Student: How does an antibody grip a site that mixes strand backbone, charged side chains and greasy patches? The target is a DUF1952 domain-containing protein from Chloroflexota, possibly just one domain of it.

Target: MFERIVRGIPLWLFREYIEQIGAEGKDDGWLHGEGWRARLTQIEDFEIGSLRVGQVRLEFEGEADSVAGAMAALEPKLMRGGG

Starting antibody Fv: VH: QVQLVQSGAEVKKPGSSVKVSCKASGGTGYSNGISWVRQAPGQGLEWMGWIDTDDGTTNYAQKFQGRVIITADESSNTAYMELNSLKSEDTAVYYCAKWDIPFIYDVSSGKLEVSEIWGQGTMVTVSS VL: DIVLTQTPLSLPVSLGDQASISCRSSQSLLNSKGENRLHWYLQKPGQSPKLLIYKASNLASGVPDRFSGSGSGTDFTLKISRVEAEDLGVYFCSQDYNGKPETFGAGTKLELK

Computed backbone of the complex, before any changes:
Amino acid sequence: MFERIVRGIPLWLFREYIEQIGAEGKDDGWLHGEGWRARLTQIEDFEIGSLRVGQVRLEFEGEADSVAGAMAALEPKLMRGGG
Amino acid sequence: QVQLVQSGAEVKKPGSSVKVSCKASGGTGYSNGISWVRQAPGQGLEWMGWIDTDDGTTNYAQKFQGRVIITADESSNTAYMELNSLKSEDTAVYYCAKWDIPFIYDVSSGKLEVSEIWGQGTMVTVSS
Amino acid sequence: DIVLTQTPLSLPVSLGDQASISCRSSQSLLNSKGENRLHWYLQKPGQSPKLLIYKASNLASGVPDRFSGSGSGTDFTLKISRVEAEDLGVYFCSQDYNGKPETFGAGTKLELK
């Protein structure tokens, strides 16, 4: 139901973080958790100065409380992975 | 938010070297690379080079190729700029800077909070 | 290297005036992604430079909206709709066009008449 752009986390690691919070990949290209699903898409790098940083689009869908809980569990992992 | 704190002022003789440190604290640490820029007294800004703090890749301005070495130490969140074979023309304030961009951007908010954080500057005086 | 030419070099103003500063690049700063790789900074006496505008027209975090940037390719303008005392200082444009060393304009001093 909402979308984020996440920087500095490679797609494979981001996928691992989402699996760690209870998701499982399906043949539809989504990671499915309890009451929610997430999709990750590698998009163009963000560039400024000599900086080039990877960007991943995160899409969440599902029941509002379930999505909020999933994002709350995910955010600490994203902060530890940045850098 | 990230802060950059540089080492103190230095007085050097021609022909010597200087190594200026730039410690990142708060925010993402020294992630997102560190640039070095200098400013001679009463003059404008001159870009010296940059380091990718993730993989150690460097880019230097042609003027400084062969005299400048930019390094980073992830364990201490500190970048260094070493300038060799100093001349009186190298007298300047030396700045480190990094781009500060959010790890997570909520697309619905429509506002990306971008800034560039600069250290306080380090005066290097080269005189005989 | 890409040369940035700023005009004027000195801009005397009264508080409350509109101010306009120009930066011209020796070659286009518009990259293949459609981005104009030009930035604007303010440096107050005794301070480090502070980013105002990135990629020609985007306000940096915490910068008041009386500042605006415009232009594309080789010609760029910074405008201040109503000059305040804290806006006085030297303004620099800079470029980070891909594959070129970063460079700065010589500066424009915004000062009271």

Tutor: It has to satisfy polar groups while covering hydrophobic ones. All structures and binding outcomes here are computed, not measured. Numbering is sequential along each chain, and each step modifies the template, the best design so far.

Student: Light-chain Lys55 in CDR-L2 touches target Ile48 and hydrogen-bonds to the Glu47 backbone, while light-chain Glu102 grazes Gly49 and Ser50. Is Lys55→Leu/Glu102→Leu predicted to be favourable?

Tutor: No, unfavourable, so the template stays. Leu55 only brushes Ile48, Leu102 makes no lasting contact, and light-chain Arg37 loses its salt bridge to Glu47. The lost polar links probably matter.

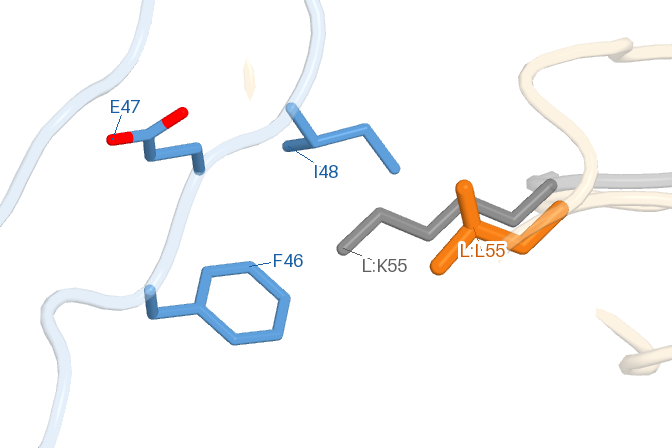
Light-chain Lys55→Leu near target Phe46, Glu47 and Ile48, with the old side chain gray, the new one orange and the target blue. In every panel, a dashed line is a polar contact in that particular model; a bond that most other predictions lack is treated as absent in the text.

Student: Heavy-chain Phe103 in CDR-H3 pairs its backbone with target Arg7 and touches Gly82. Light-chain Asp96 hydrogen-bonds to the Gly49 backbone. How would you classify predicted binding for Phe103→Leu/Asp96→Leu?

Tutor: Increased, and this becomes the template. Leu103 keeps the pairing, Leu96 rests against Gly49 and Ser50, and heavy-chain Trp99 and Ile104 reach Leu51 and Met79, respectively. That packing may outweigh the lost hydrogen bond.

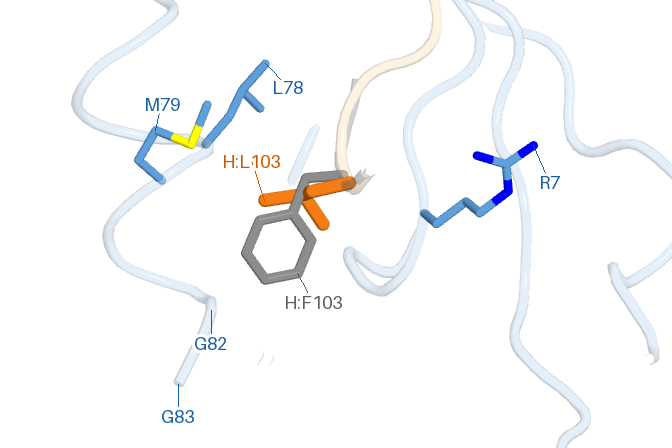
Heavy-chain Phe103→Leu near target Arg7, Leu78 and Gly82.

Student: Heavy-chain Ile104 touches target Arg4, Leu78 and Met79, and Leu112 touches Phe46. Suppose I claim Ile104→Ser/Leu112→Asp is predicted to bind better.

Tutor: I agree, and both mutations carry forward. Ser104 fits against Arg4 and Val6, and Asp112 forms a salt bridge with Arg7. Pairing those charges plausibly helps, though the serine may contribute too.

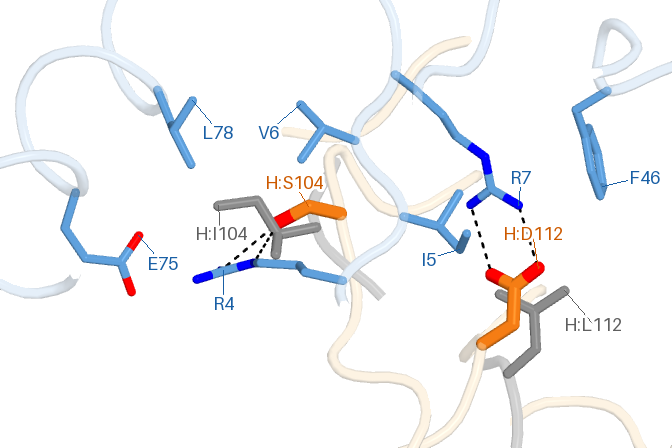
Heavy-chain Ile104→Ser/Leu112→Asp near target Arg4, Val6, Arg7 and Phe46.

Student: Besides that bridge, heavy-chain Tyr30 in CDR-H1 bonds to the target's Arg7 backbone and touches Gly8, Val53, Gly82 and Gly83, while Trp50 touches Ser50. Is heavy-chain Tyr30→Glu/Trp50→Tyr/Asp112→Tyr favourable in the model?

Tutor: No, strongly unfavourable. No reliable bound arrangement emerges. Removing both Tyr30's ring and Asp112's charge may leave Arg7 poorly held.

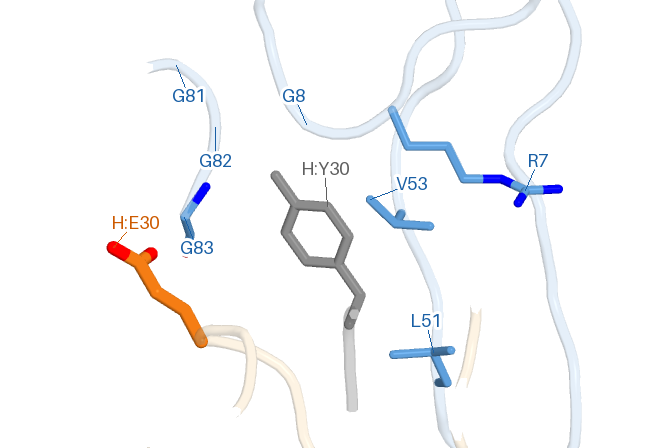
Heavy-chain Tyr30→Glu, laid onto the earlier pose, near target Arg7, Gly8 and Val53.

Student: Heavy-chain Pro102 and Leu103 both make backbone hydrogen bonds with target Arg7. Which way does predicted binding go with Pro102→Gln/Leu103→Glu?

Tutor: It decreases sharply, and the complex cannot be modelled with confidence. Proline may preshape the loop, and glutamate may sit badly near hydrophobic target residues.

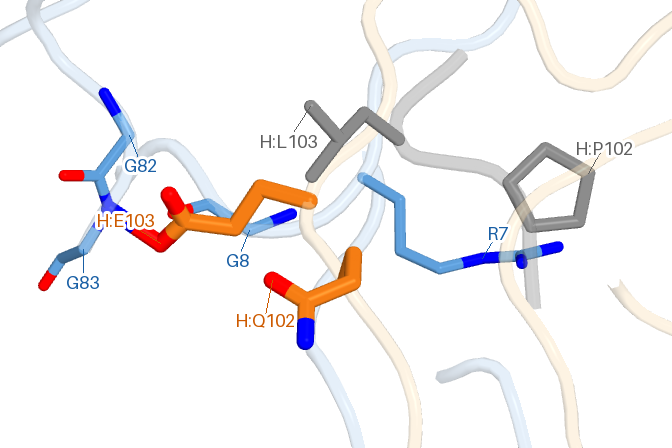
Heavy-chain Pro102→Gln/Leu103→Glu near target Arg7, Gly8 and Gly82.

Student: Heavy-chain Tyr105 pairs its backbone with target Ile5 and leans on Ile5 and Arg7. Val107 pairs with Glu3 and touches Glu3 and Ile5. Would you agree that Tyr105→His/Val107→Thr is predicted to bind better?

Tutor: No, much worse. Both pairings survive and Thr107 adds hydrogen bonds to Glu3, but His105 loses the tyrosine's packing. The added bonds seem a poor substitute for covering the strand.

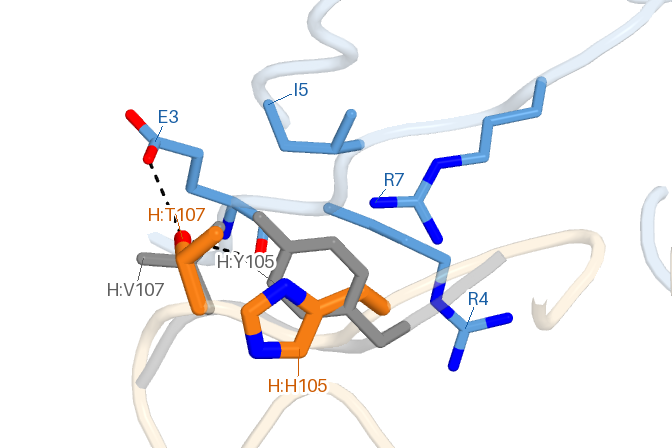
Heavy-chain Tyr105→His/Val107→Thr near target Glu3, Ile5 and Arg7.

Student: At those same strand-pairing positions, is heavy-chain Tyr105→Val/Val107→Met expected to be favourable?

Tutor: No, unfavourable. Met107 preserves the valine's contacts, but Val105 keeps only the backbone pairing. The missing ring is again a likely cause.

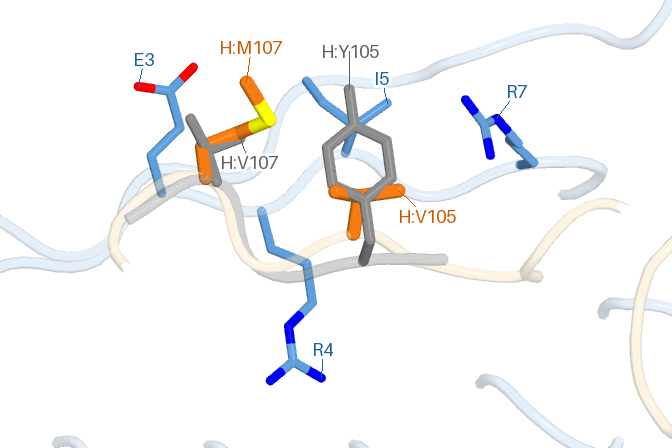
Heavy-chain Tyr105→Val/Val107→Met near target Glu3, Ile5 and Arg7.

Student: Heavy-chain Trp99 lies against target Ile48, and Asp106 against Phe2. How do you classify Trp99→Lys/Asp106→Leu?

Tutor: Predicted binding is greatly decreased, with no dependable placement of the antibody. Lysine puts a charge where a broad ring meets a hydrophobic side chain, which may be the trouble.

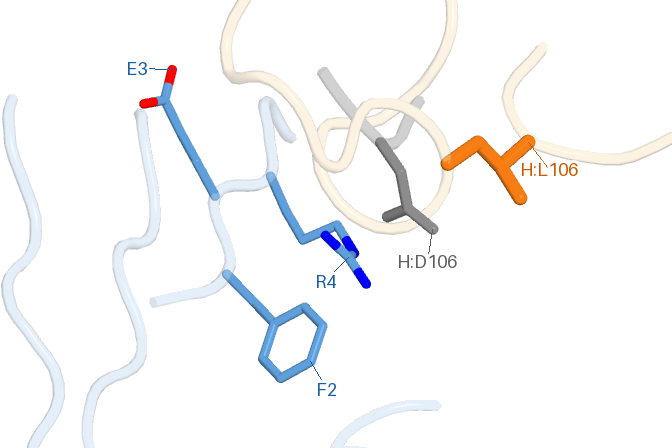
Heavy-chain Asp106→Leu near target Phe2, Glu3 and Arg4.

Student: Heavy-chain Trp99 and light-chain Lys55 both touch target Ile48, and heavy-chain Val107 lies along Glu3 and Ile5. My claim is that Trp99→Ile/Val107→Tyr/Lys55→Phe binds better in the model.

Tutor: I disagree; it is far worse, and the model settles on no convincing complex. Phenylalanine cannot make lysine's bond to the Glu47 backbone, and isoleucine offers less surface than tryptophan, but any of the three could be responsible.

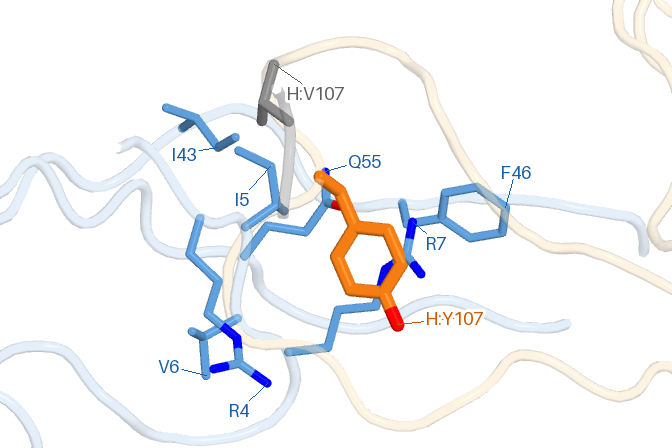
Heavy-chain Val107→Tyr, laid onto the earlier pose, near target Arg4, Ile5 and Val6.

Student: Heavy-chain Asp106 touches target Phe2, light-chain His39 touches Ile48, and light-chain Leu96 touches Gly49. Is Asp106→Asn/His39→Tyr/Leu96→Ile a favourable change?

Tutor: It is predicted to be about neutral, so the template stands. Asn106 hydrogen-bonds to Arg4, Tyr39 bonds to the Gly49 backbone, and Ile96 still touches Gly49. Heavy-chain Val114 loses Phe46, perhaps offsetting the gains.

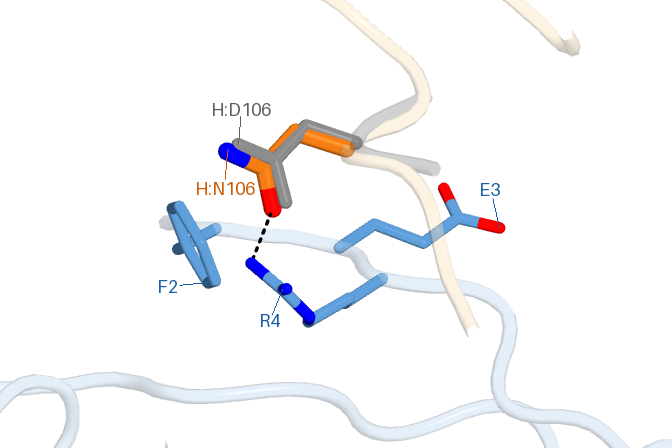
Heavy-chain Asp106→Asn near target Phe2, Glu3 and Arg4.

Student: Heavy-chain Asn32 contacts target Leu51, and Ser104 contacts Arg4 and Val6. Does Asn32→Val/Ser104→Met raise, lower or preserve predicted binding?

Tutor: It lowers it. Met104 extends to Met71, Glu75 and Leu78, but Val32 hardly reaches Leu51, and heavy-chain Asp106 loses Phe2. The bulkier residue may displace the loop, though the valine could equally be responsible.

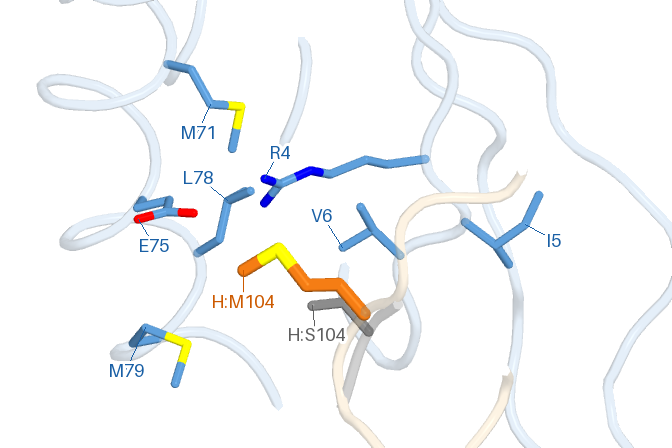
Heavy-chain Ser104→Met near target Arg4, Val6, Met71 and Leu78.

Student: Heavy-chain Leu103 pairs with target Arg7, and Tyr105 covers Ile5 and Arg7. I propose that Leu103→Val/Tyr105→Leu is predicted to bind better.

Tutor: I disagree; it is worse. The backbone bonds persist, but Leu105 loses the packing, and neighbouring Ser104 and Asp106 let go of Val6 and Phe2. An aliphatic side chain apparently cannot replace this tyrosine.

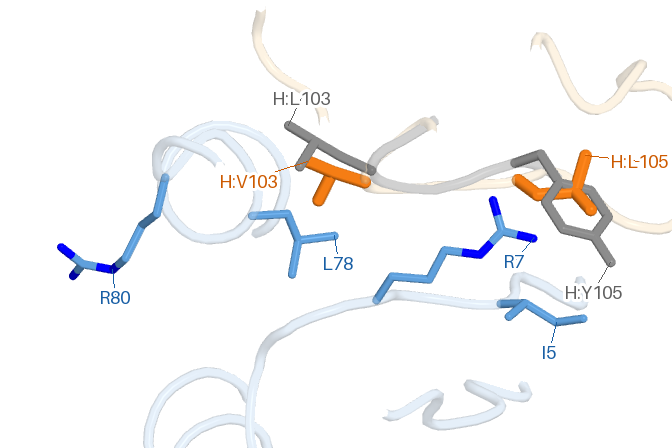
Heavy-chain Leu103→Val/Tyr105→Leu near target Ile5, Arg7 and Leu78.

Student: Heavy-chain Val107 touches target Glu3 and Ile5, light-chain framework Tyr54 touches Ile48, and light-chain Asn98 skims Gly49. Is Val107→Tyr/Tyr54→Leu/Asn98→Lys favourable in the predictions?

Tutor: No, markedly unfavourable. Tyr107 and Leu54 keep the same partners, while Lys98 finds no consistent one. These contacts do not explain so large a drop.

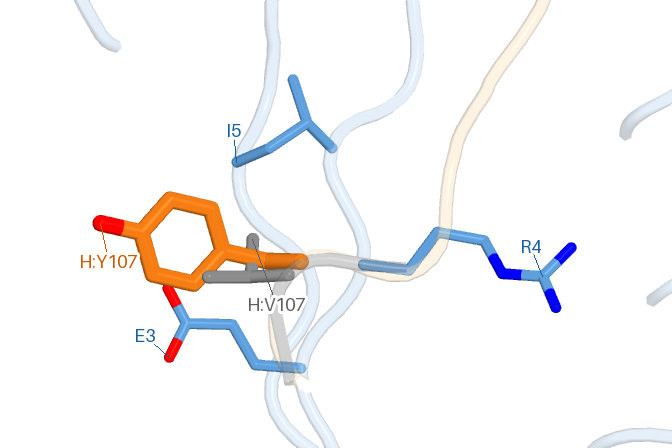
Heavy-chain Val107→Tyr near target Glu3, Arg4 and Ile5.

Student: Heavy-chain Tyr30 has its broad contact around target Arg7, and Asp106 touches Phe2. How would you classify Tyr30→Ile/Asp106→Gln?

Tutor: Predicted binding is decreased. Gln106 keeps Phe2, but Ile30 has no stable contact and heavy-chain Ile101 loses Arg7. Isoleucine probably lacks the reach, and it has no hydroxyl to offer.

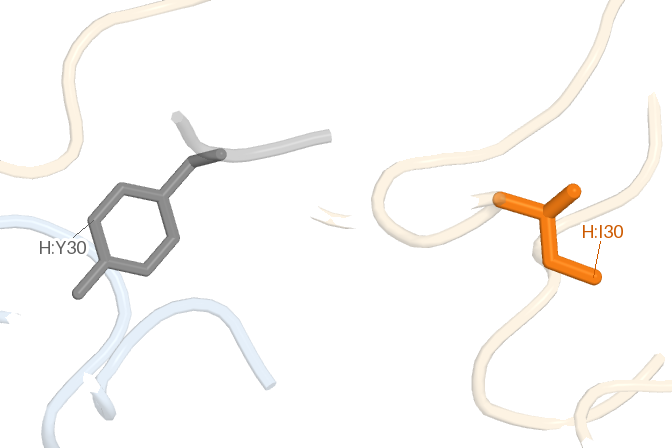
Heavy-chain Tyr30→Ile, with the old binder laid onto the new pose and no target residue close enough to draw.

Student: Heavy-chain Tyr105 rests on target Ile5 and Arg7, and light-chain Leu96 on Gly49. Say I claim Tyr105→Ser/Leu96→Arg is a better predicted binder.

Tutor: I disagree; it is much worse, with no trustworthy binding geometry. Serine would leave the strand uncovered, and arginine may crowd the Gly49 loop.

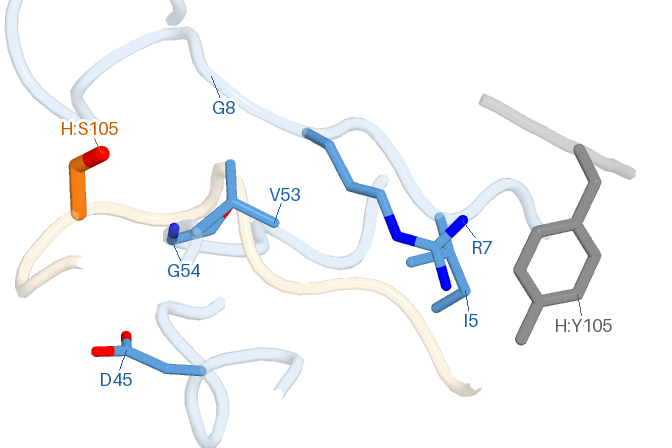
Heavy-chain Tyr105→Ser, laid onto the earlier pose, near target Ile5 and Arg7.

Student: Heavy-chain Leu103 holds target Arg7 by its backbone, heavy-chain Asp106 touches Phe2, and light-chain Leu96 touches Gly49. Is Leu103→Phe/Asp106→Tyr/Leu96→Asp expected to be favourable?

Tutor: Yes, and it becomes the template. Phe103 nestles among Val6, Arg7, Ile9, Leu78 and Gly82, Tyr106 lies against Arg4 and Met71, and Asp96 bonds to the Gly49 backbone again. The added aromatic packing probably helps. Two of these mutations reverse the second step, so a residue's value may depend on its neighbours.

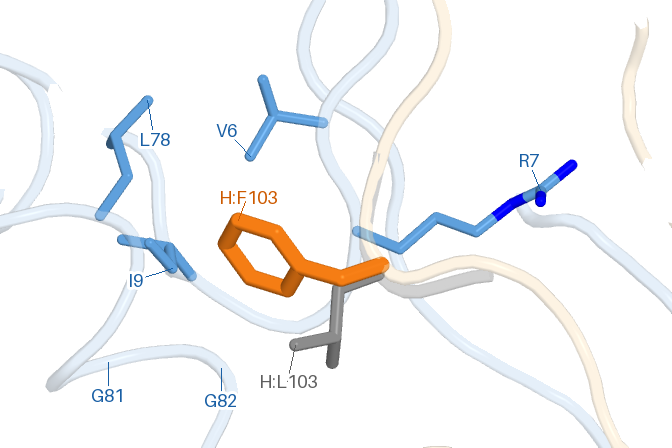
Heavy-chain Leu103→Phe near target Val6, Arg7, Ile9 and Leu78.

Student: With heavy-chain Phe103 in that pocket and Asp112 bridging to target Arg7, what happens to predicted binding with Phe103→Gln/Asp112→Phe?

Tutor: It decreases. Gln103 keeps the pairing and bonds to the Leu78 backbone, and Phe112 touches Phe46. These apparently fail to repay the lost pocket packing and salt bridge.

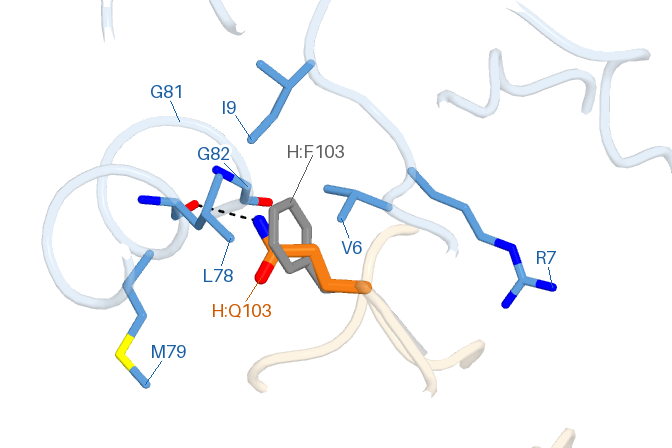
Heavy-chain Phe103→Gln near target Val6, Arg7, Ile9 and Leu78.

Student: Which design comes out best overall?

Tutor: The template from the sixteenth step, whose net mutations are heavy-chain Ile104→Ser/Asp106→Tyr/Leu112→Asp. It is predicted to bind far better than the starting design, with a confidently modelled interface.

Final antibody Fv: VH: QVQLVQSGAEVKKPGSSVKVSCKASGGTGYSNGISWVRQAPGQGLEWMGWIDTDDGTTNYAQKFQGRVIITADESSNTAYMELNSLKSEDTAVYYCAKWDIPFSYYVSSGKDEVSEIWGQGTMVTVSS VL: DIVLTQTPLSLPVSLGDQASISCRSSQSLLNSKGENRLHWYLQKPGQSPKLLIYKASNLASGVPDRFSGSGSGTDFTLKISRVEAEDLGVYFCSQDYNGKPETFGAGTKLELK

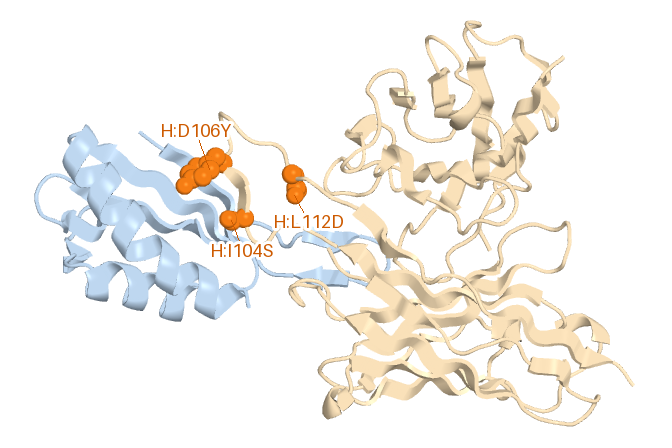
The final complex, with the target pale blue, the binder pale orange and side chains that differ from the start as orange spheres.

Student: So what does this target want from a binder?

Tutor: The predictions favour a CDR-H3 that pairs its backbone with target Glu3, Ile5 and Arg7 and covers that strand with fitting side chains. On the heavy chain, that means proline at 102, phenylalanine at 103 toward Val6, Ile9 and Leu78, a small serine at 104, tyrosine at 105 over Ile5, tyrosine at 106 toward Arg4 and Met71, and a compact valine at 107. Aspartate at 112 complements Arg7.

Around target Ile48, they favour keeping heavy-chain Trp99 and light-chain Tyr54 for packing, with light-chain Lys55 and Asp96 bonding to the Glu47 and Gly49 backbones.

They disfavour replacing heavy-chain Tyr30, Trp99 or Tyr105, making position 103 polar, giving up the Arg7 salt bridge, or trading packing for extra hydrogen bonds. Because the mutations always come in groups, each single-position preference remains an inference.